# Side-chain swaps in a minibinder against a DUF2470 protein

The surface covered by the binder, on a DUF2470 domain-containing protein from Nocardioidaceae, consists of a patch of β-strands, the adjoining loops and a helical margin. The strands present aliphatic side chains and glycines alongside an arginine and a serine, while the margin is polar and partly acidic.

Target sequence: MIADDLLVRIATHANDEHQADLCRSLSARLGLRPRHIVGVRLSHLTEESVDVSWITLDGGHHVTFRFPETAATPDEVLEQLGRVLTGSRC

Starting binder, 77 residues: PTARELIAEFFALLAAILGSPDERERERLARRARRVARRVQVAARRGGASAEMVRDFGEIMTTQIKVHMREAAEANQ

Co-folded model of the target and the binder:
């Protein structure tokens, strides 16, 4: 089991240090132009899913993305997070 | 101004921060961006957004300002 504190730190790090990548990946997944998304926030990160919020010119949005595979380690969380945000077929 | 216009202004202010080599100007732009962000939150609340959604708007926009200020500062070291 991955400690809840570590999951929070992973999400916080992604939110603070990888905004350009989050916006680009989510835009590609949603079929939106890259500059259509103002910003992205990850929350409630678990071994199985992540909540994603974002803002566009049309307002705010919120979706839970489930991981294709349950993560057993922090590295696997990063891998699963990358897979759901890039829109690969999982 | 509409929520769409406020969000568009916020987006433009973020771009202006990245394009400004002057720290004092970037700080002025950031203060303006924070005021616009508050107006977006007010517009969202008036439009019926939940308290949680309004908080998410604030956190996203605050984070975006911080990230752009940091990136601009690093680019001009």
């Amino acid at each position: 089991m991955i400690a809840d504190d570590l999951l929070v730190r992973i999400a916080t790090h992604a939110n603070d240090e990888h905004q350009a990548d989050l916006c680009r990946s989510l835009s590609a997944r949603l079929g939106l132009r890259p500059r259509h998304i103002v910003g992205v926030r990850l929350s409630h990160l678990t071994e199985e899913s992540v909540d994603v919020s974002w803002i566009t010119l049309d307002g705010g949005h919120h979706v839970t993305f489930r991981f294709p595979e349950t993560a057993a380690t922090p590295d696997e969380v990063l891998e699963q997070l990358g897979r759901v945000l890039t829109g690969s077929r999982c | 101004p509409t929520a769409r216009e406020l969000i568009a202004e916020f987006f433009a202010l973020l771009a202006a921060i990245l394009g400004s080599p002057d720290e004092r100007e970037r700080e002025r732009l950031a203060r303006r961006a924070r005021r616009v962000a508050r107006r977006v939150q007010v517009a969202a609340r008036r439009g019926g957004a939940s308290a949680e959604m309004v908080r998410d708007f604030g956190e996203i926009m605050t984070t975006q300002i911080k990230v752009h200020m940091r990136e601009a500062a690093e680019a001009n070291q």

Helix 1 of the binder lies against the target around Val38 and from Ile55 to Asp58. Helix 3 crosses the target's strands and reaches Asp16, Glu17 and Gln19 on the margin. All structures and binding outcomes described here come from computation, and none has been measured. Each step makes one swap in the running best, initially the starting design, and is judged against it; only swaps predicted to improve binding are carried forward.

## T63Y

The predicted effect of T63Y is a loss in affinity. Thr63, on binder helix 3, only grazes the target's Asn15, Asp16 and Gln19, whereas tyrosine rests against Asn15, Gln19 and Arg41. Closer contact brings no benefit, perhaps because the ring screens these polar groups from water without satisfying them.

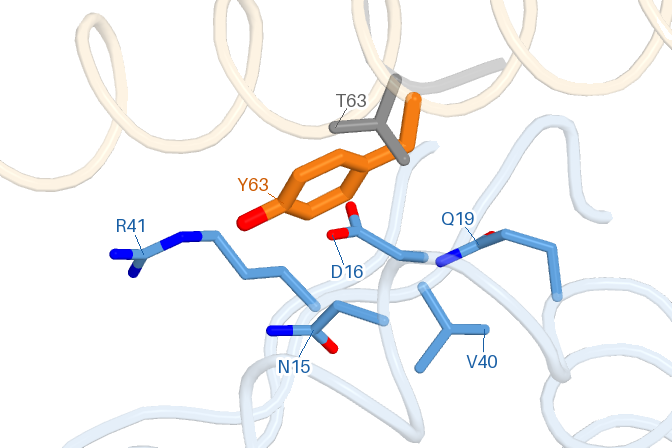
T63Y near Asn15, Gln19 and Arg41, with the old side chain in gray, the new one in orange and target residues in blue. Each close-up shows one of several predicted models, with close polar atoms joined by dashes; the text counts only contacts that most of the models share.

## I60W

Given I60W, the binder is expected to bind the target far worse. Ile60 on helix 3 sits on the target's strands, covering Gly39 to Arg41 and Ser53 to Ile55. With tryptophan, the binder cannot be placed reliably. The indole is plausibly too large for a site fitted to isoleucine.

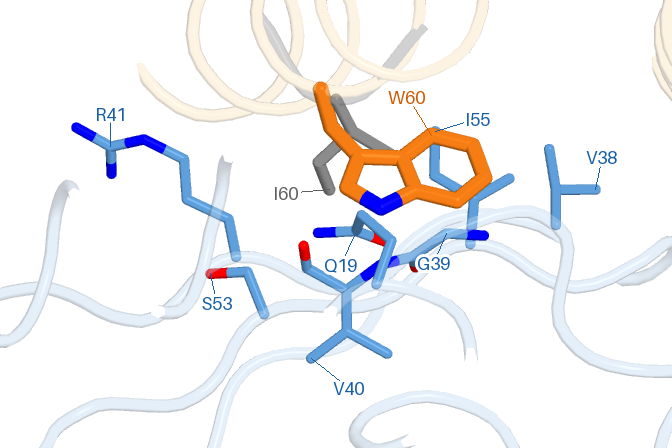
I60W laid onto the earlier design's pose, near target Gly39, Arg41, Ser53 and Ile55.

## A8Y

With A8Y, predicted binding holds steady. Alanine and tyrosine at this helix 1 position both merely brush the target's Leu57, so the ring appears to find little extra surface to cover. Ala8 is retained.

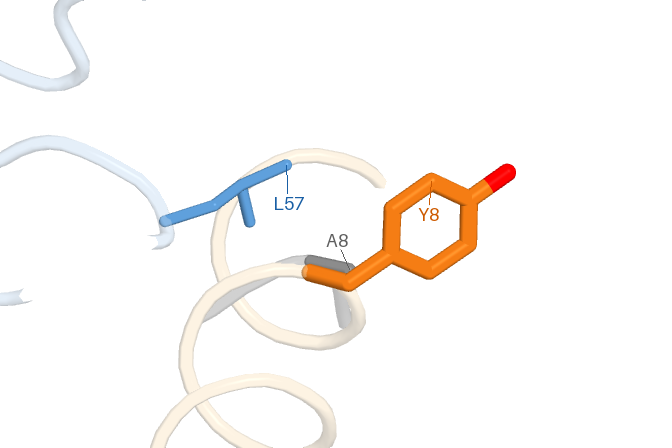
A8Y beside target Leu57.

## I7F

Variant I7F is predicted to lower affinity. Ile7 on helix 1 lies against the target's Ile55, Thr56 and Leu57. Phenylalanine gives up Thr56, and the binder's Arg4 also loses its packing against Leu57, suggesting that the rigid ring disturbs the fit along this loop.

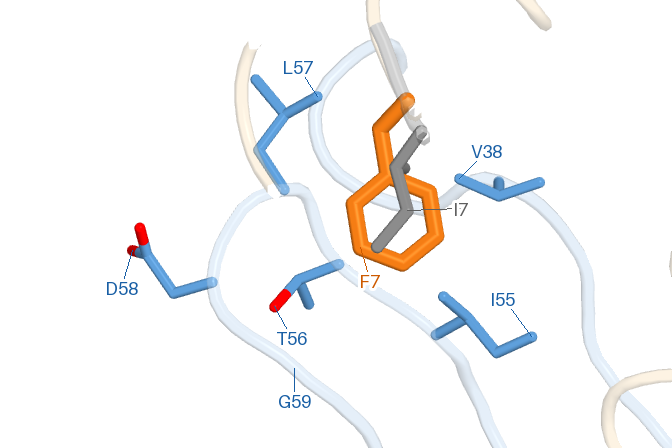
I7F near target Val38 and Ile55 to Gly59.

## A3L

In the A3L variant, the binder's modelled hold on the target is far stronger. Ala3 on helix 1 has no lasting contact, and leucine only skims the target's Gly59, too little to explain so large a gain. Leucine may shelter the interface edge or support the binder's own packing. The variant becomes the running best.

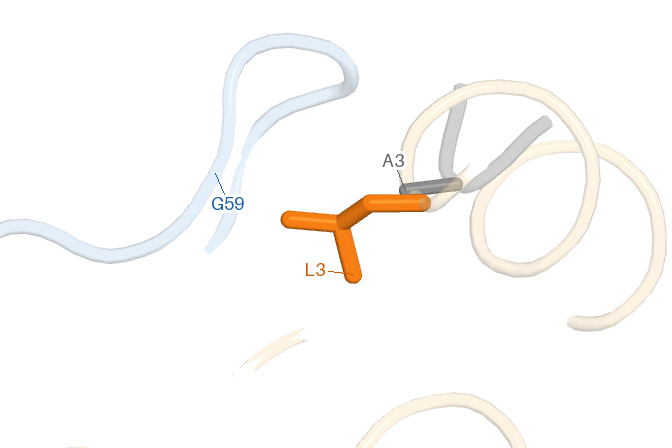
A3L beside target Gly59.

## I60M

I60M is predicted to strongly disfavor complex formation. Where the binder's Ile60 spans the target strands around Gly39 and Ile55, methionine yields no dependable bound arrangement. The two residues are both hydrophobic and similar in volume, so the site seems to depend on isoleucine's compact, branched shape.

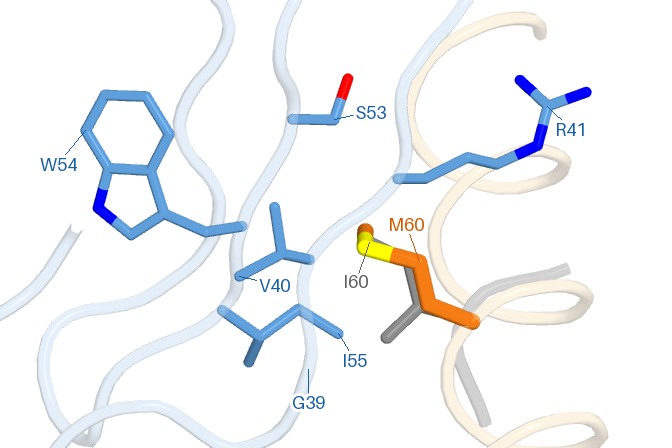
I60M with target Gly39 to Arg41 and Ser53 to Ile55.

## F10V

The prediction for F10V is no real difference in affinity. Phe10 on helix 1 leans on the target's Val38, while valine makes no sustained contact, and the binder's Val67 also loses its packing on target Gln19. The ring appears dispensable in this setting, but the running best keeps it.

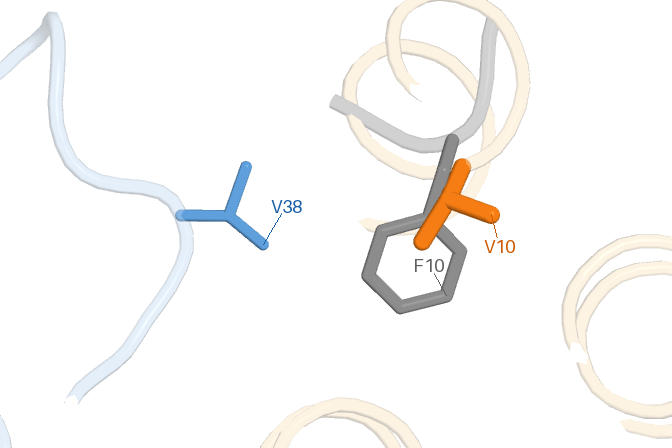
F10V beside target Val38.

## D56T

If the binder carries D56T, it is expected to bind better. Asp56 on helix 3 forms a salt bridge with the target's Arg41 and both packs against and hydrogen-bonds to Ser53. Threonine keeps only a glancing contact with Ser53, but the binder's Glu59 now pairs with Arg41. One interpretation is that the arginine retains a partner while the binder avoids stripping water from an aspartate. D56T joins A3L in the running best.

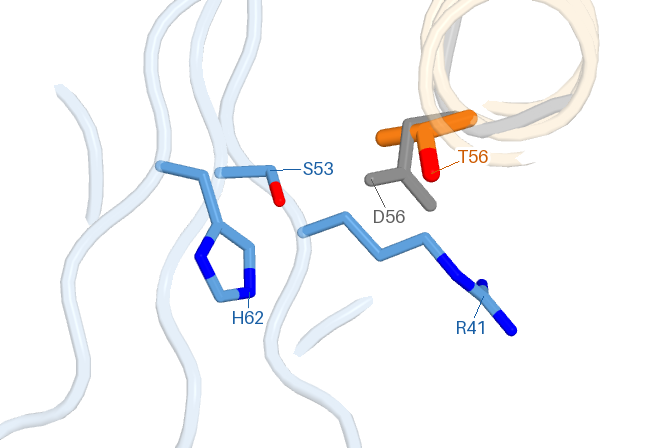
D56T with target Arg41, Ser53 and His62.

## R4A

With R4A, computed binding worsens sharply. Arg4 on helix 1 runs along the target's Leu57 and forms a salt bridge with Asp58. Alanine scarcely reaches Leu57 and has no charge to offer, which probably accounts for the loss. A new hydrogen bond from the binder's Gln64 to the backbone of target Val38 does not compensate.

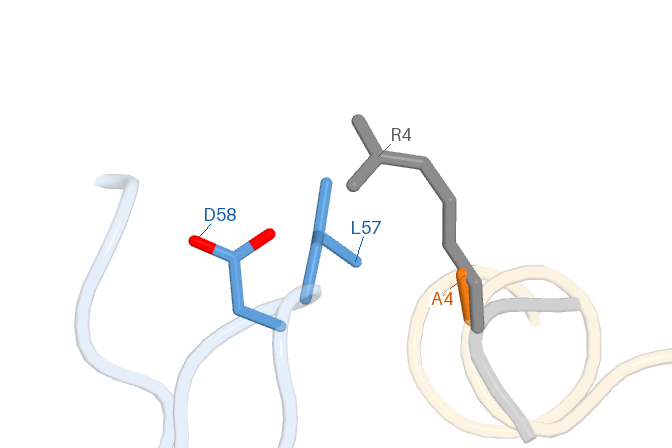
R4A with target Leu57 and Asp58.

## I7A

Variant I7A is predicted to lower affinity greatly. The binder's Ile7 covers target Ile55 to Leu57, and once it is cut back to a methyl group, no reliable placement emerges. Together with I7F, this suggests a space that alanine underfills and phenylalanine fits poorly.

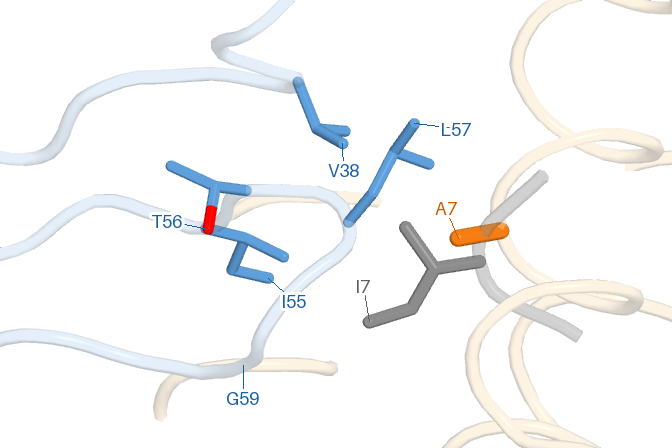
I7A near target Val38, Ile55, Thr56 and Leu57.

## I60N

In the I60N variant, the modelled hold on the target is far weaker. Of isoleucine's broad footprint on the target strands, asparagine retains only Gly39, and the binder's Glu59 no longer packs against target Arg41. A polar amide presumably supplies neither the shape nor the nonpolar surface that this site requires.

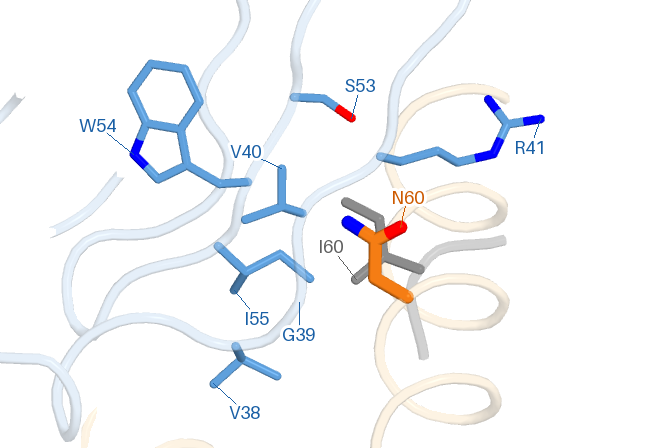
I60N with target Val38 to Arg41 and Ser53 to Ile55.

## F57W

F57W is expected to disfavor complex formation. On helix 3, tryptophan meets the same target residues as phenylalanine, namely Ile55, Gly59 and Gly60, but the binder's Met53 loses its contact with Gly60. Glycines permit a close approach to the backbone, and the larger ring may hold the neighbouring helical turn away.

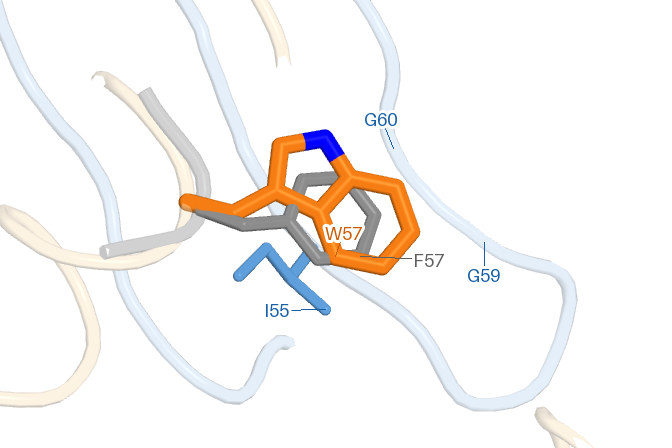
F57W with target Ile55, Gly59 and Gly60.

## M53S

With M53S, predicted binding worsens. Met53 on helix 3 lies over the target's Gly60 and His61, whereas serine has no persistent partner. The short, polar side chain probably leaves this stretch of strand uncovered.

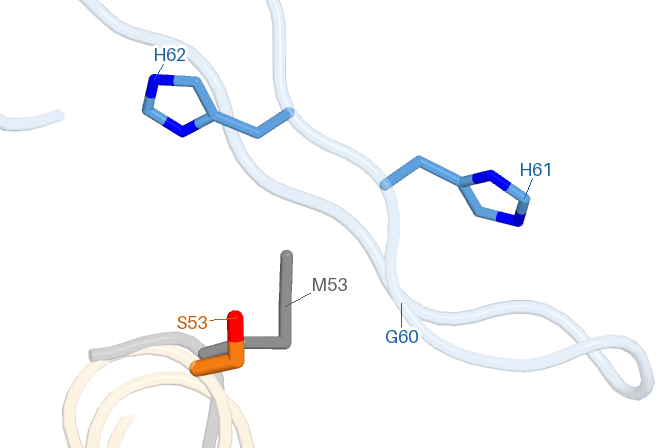
M53S near target Gly60, His61 and His62.

## V67H

Variant V67H is computed to lower affinity. Val67 on helix 3 rests on the target's Gln19, a contact that histidine fails to maintain. Elsewhere, the binder's Lys66 loses a salt bridge to target Asp16, while its Phe11 gains contact with target His36. These scattered changes suggest that the binder shifts to accommodate the imidazole.

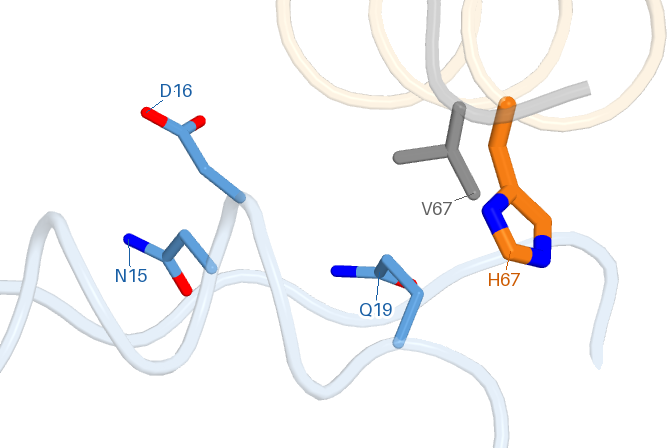
V67H near target Asn15, Asp16 and Gln19.

## K66N

In the K66N variant, the predicted hold on the target is essentially unchanged. Asparagine forfeits the salt bridge between Lys66 on helix 3 and the target's Asp16. Ion pairs open to water often contribute little, and this one is thus unlikely to explain the V67H result alone. Lys66 stays in the running best.

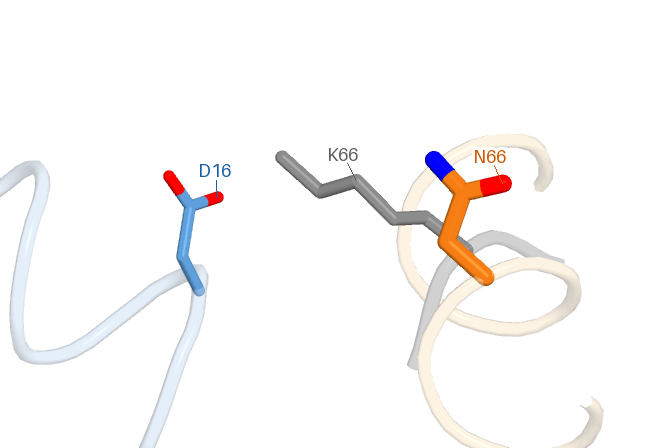
K66N beside target Asp16.

## F57M

F57M is predicted to favor complex formation. Methionine preserves phenylalanine's contacts with the target's Ile55, Gly59 and Gly60, and the binder's Met61 now reaches Ile55 as well. Read alongside F57W, this suggests that a slimmer, flexible side chain lets its neighbours settle onto the strands. The swap is carried forward.

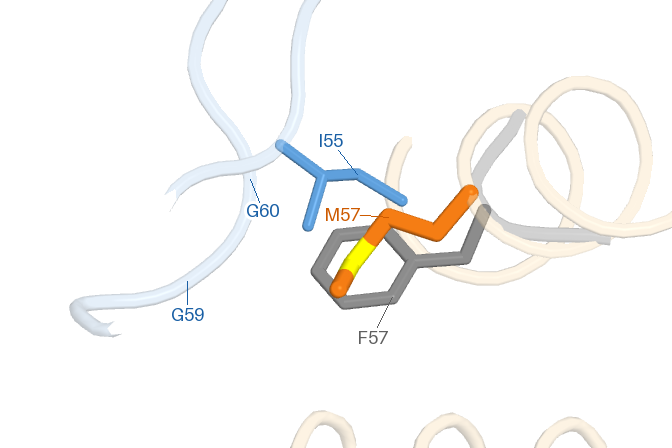
F57M with target Ile55, Gly59 and Gly60.

## A3L, D56T and F57M together

The best design overall combines these three swaps and is predicted to bind far better than the starting design, with a confidently modelled interface.

Final sequence: PTLRELIAEFFALLAAILGSPDERERERLARRARRVARRVQVAARRGGASAEMVRTMGEIMTTQIKVHMREAAEANQ

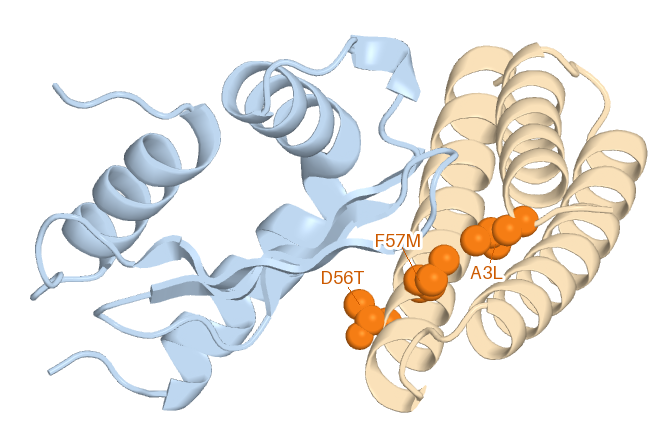
The final complex, with the target in pale blue, the binder in pale orange and the side chains changed by A3L, D56T and F57M as orange spheres.

The predictions favor an interface carried by binder positions 60, 7 and 4. Position 60 calls for isoleucine on the target's strands, since bulkier, more flexible and polar replacements all fare far worse. Position 7 likewise prefers isoleucine to either alanine or phenylalanine, and position 4 suits an arginine that can lie along target Leu57 and pair with Asp58.

Around these anchors, the predictions favor leucine at binder position 3, methionine at 53 and 57 over the target's glycines, valine at 67, and threonine at 56 with the binder's Glu59 available to engage target Arg41. Binder positions 8, 10 and 66 each tolerate the one swap tried. The changes to avoid are shortening the side chains at 4, 7 or 53 and introducing larger rings at 7, 57, 60, 63 or 67, for this surface appears to reward a close fit more than added bulk.